The target is a dinitrogenase iron-molybdenum cofactor biosynthesis protein from Ruminococcus sp., or possibly one domain of it. Its site lies mainly toward the C-terminus, across a strand, a helix and the following loop. The binder is an antibody Fv.

Target: MKIAVPYLDGKVNPAFGRSRYFKLYDIADGRIVSTAVIDNGGFEHTGLITHLKNNGVTLALVGNIGQHGADAFAEAGIELYTCNSDDADTVVSKYLDGTLELKKELRGCSFAG

Starting design: VH: QVQLKESGPGLVAPSQSLSITCTVSGFFETGSGVSWIRQPPGKGLEWLGVIGGSGNEYYNSAFLSRLSISKDNSKSQVFLKMNSLQTDDTAIYYCVRRVFFTTQVWGAGTTVTVSS VL: DVLMTQTPLSLPVSLGDQASISCRSSQSLNIQFGFGALEWYLQKPGQSPQLLIYKVSNRASGVPDRFSGSGSGTDFTLKINRVEAEDLGLYYCFQTLQFPFTFGGGTKLEIK

Computed backbone of the complex, before any changes:
């Protein structure tokens, strides 16, 4: 499993669609075994999702994303969750140990982003 | 591979403090979280709290004033402390290691009886 | 805190029957763009609880196909298609939406 977060100055960048960097986490047996920071390859918005897929990403933790971006992640086969911005390593660690609070669905209705 | 074993006092008098040690054998890394869950006799499961790999701690609201969870990574141990015990704190106490949504390891539990 | 209400409290069955257990939460368990933060556990007599279902409907490893979970929002159901003797025990739903995490009150599946 490889997790990606949009990455800015040690933190999850809340602006996924224009993030310049991503931090990638290789996970084996529920543990982080290696990390790498990659650039956005000159892509923006949904092109970023293809870029992440080409880097072997299977799951993304992001701050903000609209329905259009969420649908594009689903089409690419990349599992997507949303969370508040925090230290990137801490966010991934909390996800792995089950203590990360994920953003809730708003009032049972979702709109395309 | 990973195994958890609770070690507790068995019998405790009312108003005293409870200390239980969860010893993790096999692989234990600082990124792993450990939860505490109890089951009073003839009653349901009750989530007590968690210490996460980042040192973050969360507690059941009903126990917040008298419950603490801590760890010693060098010994692969997690500790539960509960103050001001009463007879309704009699229960089986479990520690649980959780990885993501799919992997869980439960201890066998340790019975604590609070009685004079 | 999220209140979890299970029904029934006791479910007497004959082997081979279909069983259905309901769990209701005091607030929606839905994650943005994701799953419901709802799990099901079985505690067999004399044993520690074991995970049956995660993310509402996903069977944990080694869990037979006769177990299925469904629902969303505040209403969730565990079904057992044909009850076997090893299925008897206490069933719990559990929410992981927000701290503190909370269990339902439990359902005892037992022989008539």
């Amino acid at each position: 499993m490889k997790i990606a977060v949009p990455y800015l100055d040690g933190k999850v960048n809340p602006a996924f669609g224009r993030s310049r960097y991503f931090k990638l986490y290789d996970i084996a047996d529920g543990r982080i075994v290696s990390t790498a920071v990659i650039d956005n390859g000159g892509f923006e918005h949904t092109g970023l999702i293809t870029h992440l897929k080409n880097n072997g990403v299977t799951l993304a933790l992001v701050g903000n994303i609209g329905q259009h971006g969420a649908d594009a992640f689903a089409e690419a086969g990349i599992e997507l969750y949303t969370c508040n911005s925090d230290d990137a390593d801490t966010v991934v660690s909390k996800y792995l140990d089950g203590t990360l609070e994920l953003k809730k669905e708003l009032r049972g209705c979702s709109f395309a982003g | 591979q990973v195994q958890l074993k609770e070690s507790g006092p068995g019998l405790v008098a009312p108003s005293q403090s409870l200390s239980i040690t969860c010893t993790v054998s096999g692989f234990f890394e600082t990124g792993s979280g450990v939860s505490w869950i109890r089951q009073p006799p003839g009653k349901g499961l009750e989530w007590l709290g968690v210490i996460g790999g980042s040192g973050n701690e969360y507690y059941n609201s009903a126990f917040l004033s008298r419950l603490s969870i801590s760890k010693d990574n060098s010994k692969s141990q997690v500790f539960l402390k509960m103050n001001s015990l009463q007879t309704d704190d009699t229960a089986i106490y479990y520690c649980v290691r959780r990885v993501f949504f799919t992997t869980q390891v439960w201890g066998a539990g340790t019975t604590v009886t609070v009685s004079s | 805190d999220v209140l979890m209400t299970q029904t029934p409290l006791s479910l007497p069955v004959s082997l081979g029957d279909q069983a259905s257990i309901s769990c209701r939460s005091s607030q929606s368990l839905n994650i943005q763009f994701g799953f419901g933060a709802l799990e099901w556990y079985l505690q067999k007599p004399g044993q520690s609880p074991q995970l049956l279902i995660y993310k509402v409907s996903n069977r944990a490893s080694g869990v037979p196909d006769r177990f299925s979970g469904s629902g969303s929002g505040t209403d969730f159901t565990l079904k057992i298609n044909r009850v076997e003797a090893e299925d008897l025990g206490l069933y719990y739903c559990f929410q992981t939406l927000q701290f503190p995490f909370t269990f339902g009150g439990g359902t005892k599946l037992e022989i008539k």

Numbering is sequential along each chain. Binder residues are marked VH or VL, and unmarked residues belong to the target. Structures and mutation effects alike come from computation, not experiment. Each candidate is built on and compared with the template, the best design so far.

The first candidate combines VH G53S, VH F100V and VL F33Y. In the template, VH G53 hydrogen-bonds to D97, VH F100 meets Y95 and L96, and VL F33 lies against I65, Q67, A70 and T82. The change is predicted to impair binding severely. VL Y33 keeps A70 but shifts toward L80 and L106, and VL N30 loses E105. Both VH mutations add contacts, so the tyrosine hydroxyl may be what fits poorly.

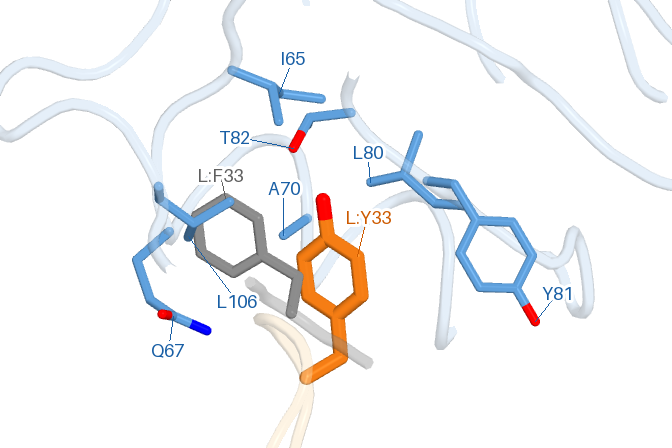
VL F33Y near I65, A70, L80 and L106, with the old side chain gray, the new one orange and target residues blue. Dashes in these pictures mark polar contacts in a single prediction; the discussion ignores those that don't recur across predictions.

VH F100V returns with VL I31L and VL L97T, whose original residues touch L102 and K104 respectively. Predicted binding is essentially unchanged. VH V100 keeps the backbone bond to L96, and VL T97 still meets K104. VL L31 gains Y81 while VL F35 loses Y81 and L102, perhaps an even trade.

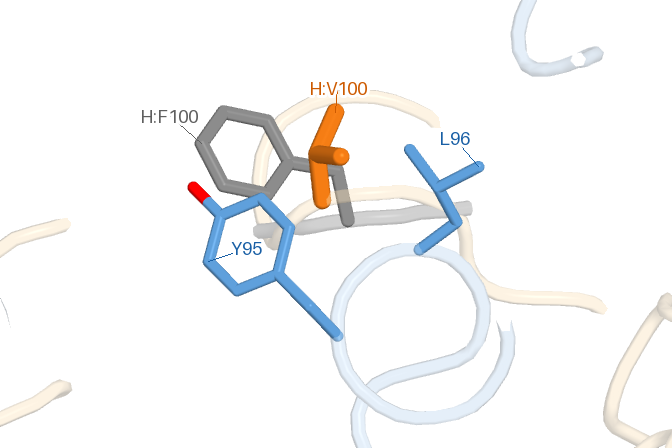
VH F100V beside Y95 and L96.

Next come VH G31N, VH F101I and VL Q98D. VH G31 grazes D97, VH F101 rests on Y95, and VL Q98 hydrogen-bonds to K104. Together they are predicted to impair binding. VH I101 loses Y95, and VL D98 forms a salt bridge with K104 but sits near E101. Lost aromatic packing and charge repulsion are both plausible causes.

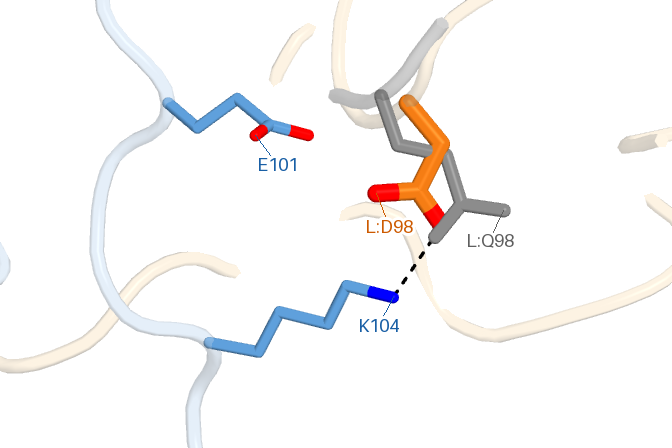
VL Q98D with E101 and K104.

Another candidate joins VH G53S, at the D97 contact, and VL I31L, at L102, with VL A37L, where alanine makes no lasting contact. It is predicted to improve binding and becomes the template. VH S53 adds a side-chain hydrogen bond to D97. VL L31 gains Y81 and a backbone bond to E105, while VL L37 brushes L102 and VL F35 loses its contacts. The added hydrogen bonds may contribute, but no mutation is isolated.

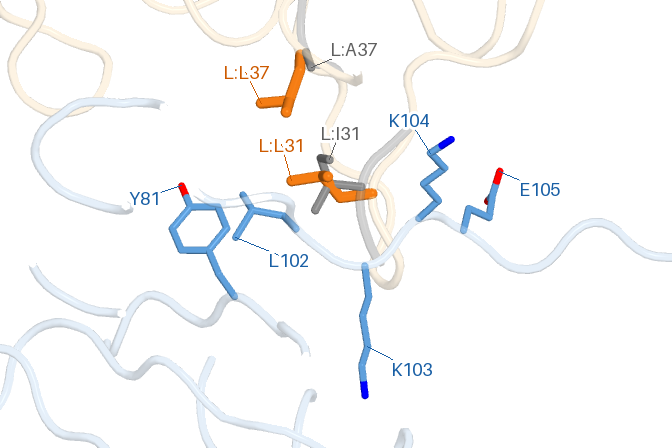
VL I31L and VL A37L near Y81, L102 and E105.

VH V99A, VL S28N and VL F101L alter light contacts: VH V99 with G30 and L96, VL S28 with E105 and R107, and VL F101 with G98. The set is predicted to impair binding sharply. Of these, only the L96 contact survives, and VL N30 loses E105. Peripheral residues may help position the loops.

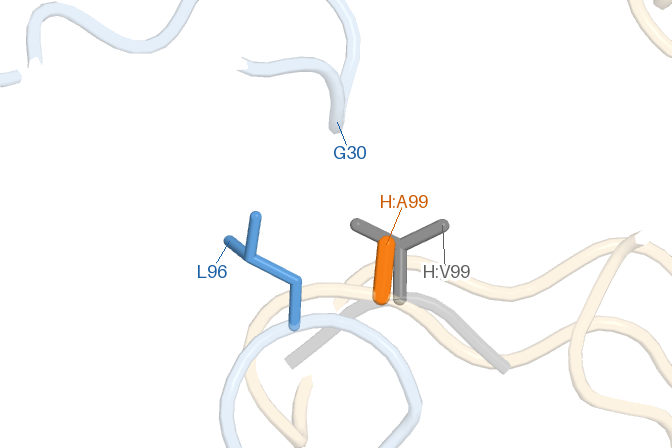
VH V99A near G30 and L96.

VH G33S, VH G52D and VH R97Q replace two glycines close to D97 and an arginine that skims D29. This candidate is predicted to impair binding. VH S33 bonds to the D97 backbone and VH D52 meets T99, but VH N56 loses K94 and T99, and VH F100 loses Y95. Side chains at the glycine positions may crowd out existing contacts.

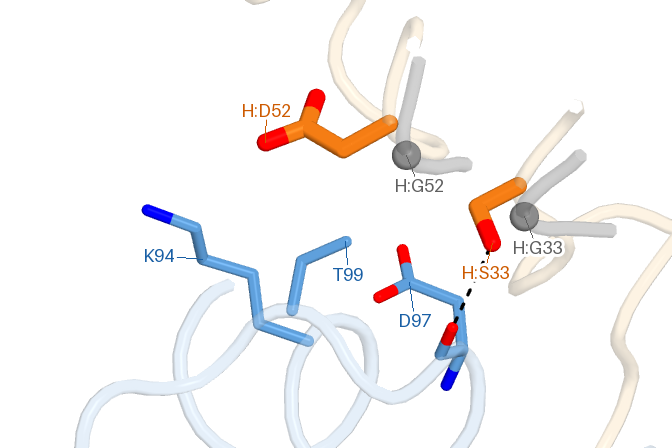
VH G52D and VH G33S near K94, D97 and T99.

Aromatic rings enter with VH R98Y, VL S28Y and VL L97H. VH R98 lightly touches L96 and D97, VL S28 is near E105, and VL L97 lies against K104. The trio is predicted to impair binding greatly. No new ring makes a firm contact, VL H97 leaves K104, and VL N30 loses E105. The VL losses probably loosen the hold on the target loop.

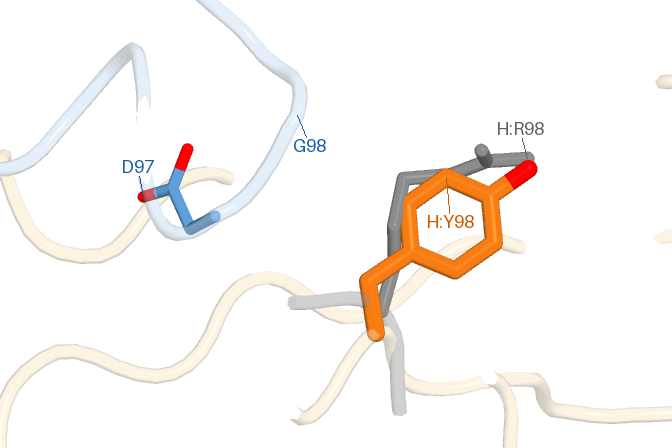
VH R98Y near D97 and G98.

VH G33W, VL L31I and VL F101V follow. VH G33 and VL F101 graze D97 and G98 respectively, while VL L31 contacts Y81, L102 and E105. The combination is predicted to impair binding. VH W33 reaches D97, but VL I31 lacks the backbone bond to E105, VL V101 misses G98, and VL F99 loses E101. These small losses may add up.

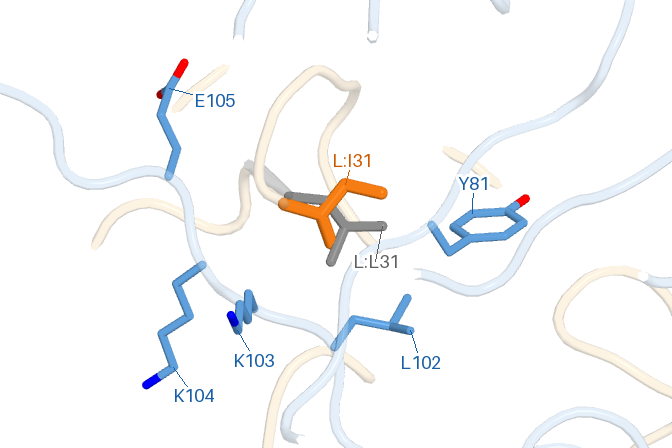
VL L31I near Y81, L102 and E105.

VH S53H, VL F33W and VL L97Y enlarge the residues facing D97, the I65/A70 patch and K104. They are predicted to impair binding. VH H53 keeps only its backbone bond to D97, and VL Y97 retains K104. VL W33 bonds to the L80 backbone but leaves I65, Q67 and A70, and VL N30 loses E105. The indole may be too large for the original position.

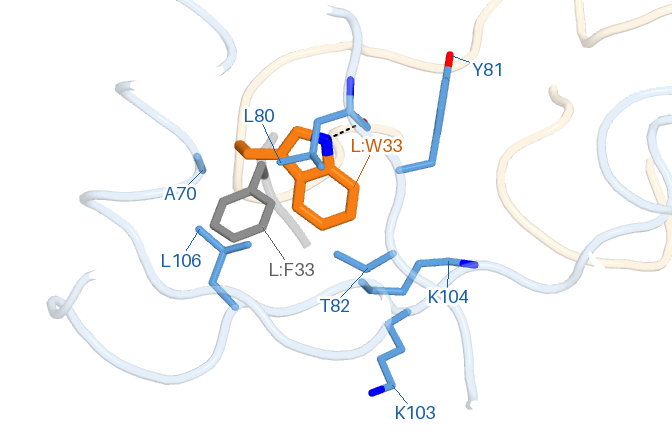
VL F33W near A70, L80, Y81 and T82.

VH R98M and VH V99N, both at light contacts with L96, are tried with VL Q32K. VL Q32 hydrogen-bonds to T82 and the K103 backbone. This candidate is predicted to impair binding strongly. VL K32 touches L106 instead and VL N30 loses E105, although VH gains bonds to D97. Lysine cannot accept a side-chain hydrogen bond as glutamine can, and nearby target lysines may repel it.

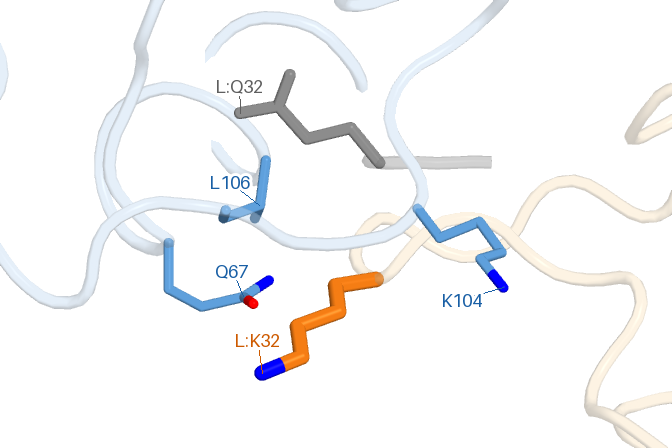
VL Q32K near Q67, K104 and L106, with the old binder laid onto the new pose.

VH G33D, VH F100G and VL F33V change a glycine near D97, the ring against M1 and Y95, and the ring on the I65/A70 patch. They are predicted to impair binding drastically. The complex cannot be modelled reliably, so its contacts are unknown. Removing both rings and placing an acid near D97 could each contribute.

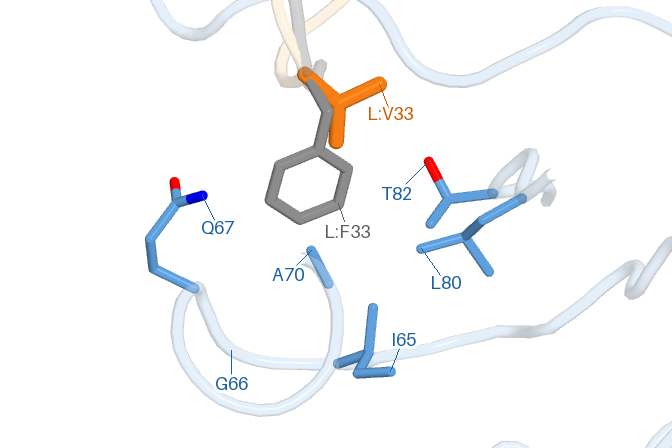
VL F33V near I65, A70, L80 and T82, with the variant laid onto the template's pose.

In the next set, VH Y58L, VL F33H and VL L97W replace a tyrosine that skims K94, T99 and E101, the same VL ring, and the leucine at K104. The result is predicted to impair binding heavily. The binder shifts, and VL H33 only brushes A70, D71 and A74. VH L58 and VL W97 add packing, but the VH F100 bond to L96 and the VL N30 bonds to E105 break. Histidine may be too polar for the patch.

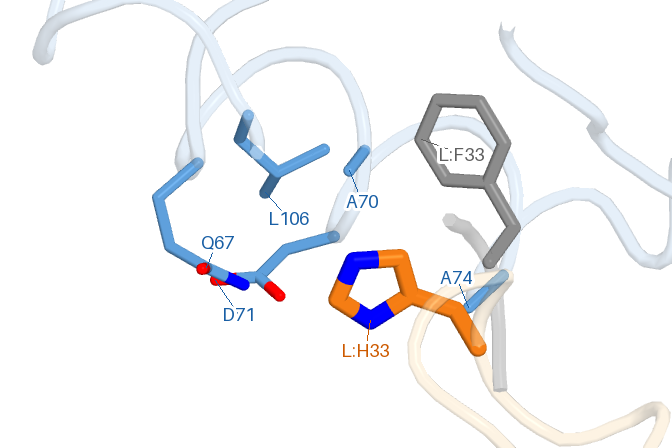
VL F33H near A70, D71 and A74, with the old binder laid onto the new pose.

VL Q32Y, VL F33W and VL F35I all fall in CDR-L1, at the T82/K103 contact, the I65/A70 patch and a position now without contacts. They are predicted to impair binding. VL Y32 moves to L106, VL W33 settles against L80 and Y81, and VL N30 loses E105. The larger rings probably displace the loop.

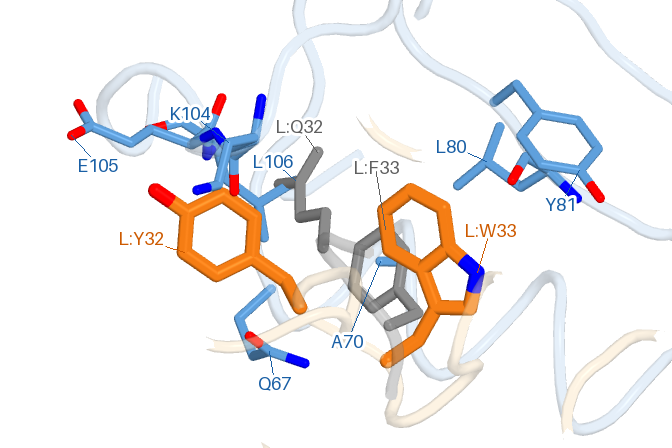
VL Q32Y and VL F33W near L80, Y81 and L106, with the old binder laid onto the new pose.

VH F100V now accompanies VH T102Y and VL F101W. VH F100 meets M1, Y95 and L96, VH T102 has no lasting contact, and VL F101 grazes G98. This candidate is predicted to improve binding and becomes the template. VH V100 nestles against Y95 and L96 with its backbone bond intact, and VL W101 lies against G98, where glycine may leave room for a broad ring. VH Y102 stays off the target, so contacts do not explain any part it plays.

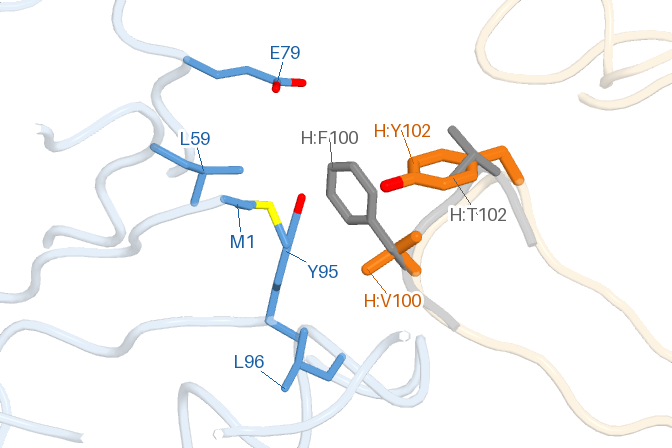
VH F100V and VH T102Y, with M1, E79, Y95 and L96.

VH F27W, VH Y58R and VL S28A alter a ring against R31, the tyrosine near T99 and E101, and a serine near E105. The set is predicted to impair binding substantially. VH R58 forms a salt bridge with E101, but the binder shifts and VH W27 leaves R31. VH S53 loses its side-chain bond to D97, VH F101 loses Y81, and VL N30 loses its backbone bond to E105. The bridge apparently cannot offset these losses.

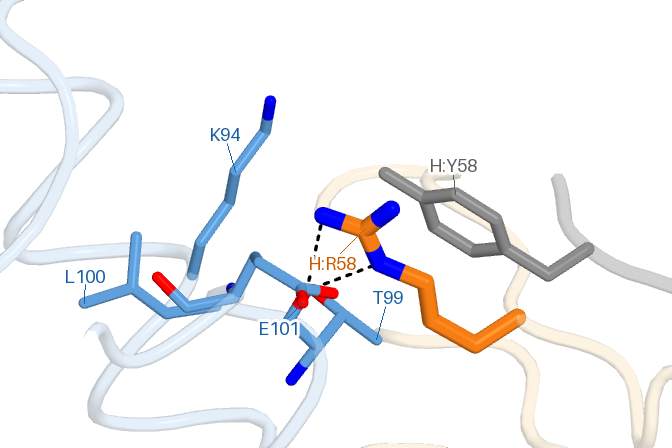
VH Y58R near K94, T99 and E101.

The best design carries VH G53S, F100V and T102Y with VL I31L, A37L and F101W. It has a confidently modelled interface and is predicted to bind better than the start.

Final design: VH: QVQLKESGPGLVAPSQSLSITCTVSGFFETGSGVSWIRQPPGKGLEWLGVIGSSGNEYYNSAFLSRLSISKDNSKSQVFLKMNSLQTDDTAIYYCVRRVVFYTQVWGAGTTVTVSS VL: DVLMTQTPLSLPVSLGDQASISCRSSQSLNLQFGFGLLEWYLQKPGQSPQLLIYKVSNRASGVPDRFSGSGSGTDFTLKINRVEAEDLGLYYCFQTLQFPWTFGGGTKLEIK

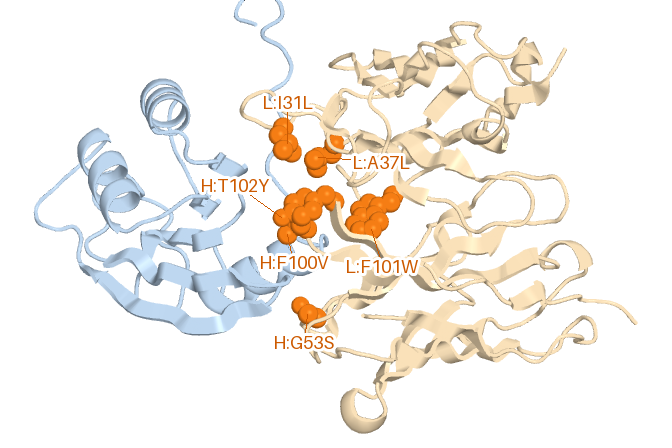
The final complex, with the target pale blue, the binder pale orange and side chains that differ from the start as orange spheres.

The predictions favor an undisturbed CDR-L1: asparagine at VL 30 bonding to E105, leucine at VL 31 against Y81 and L102, glutamine at VL 32 bonding to T82 and K103, and phenylalanine at VL 33 over I65, A70 and L80. Every candidate that replaces VL Q32 or VL F33, or breaks the VL N30 bonds, is predicted to bind less well.

Around the helix end, they favor a small hydrogen-bond donor at VH 53 for D97, a hydrophobic residue at VH 100 with its backbone bonded to L96, and aromatic rings at VH 101 for Y95 and VL 101 for G98. VL K55 pairs with E79 in both the starting and best designs. Since mutations come in groups, individual preferences remain inferences. The predictions argue against side chains at VH G33 and VH G52, an acid near E101, rings at VL 97, and new salt bridges gained at the cost of existing contacts.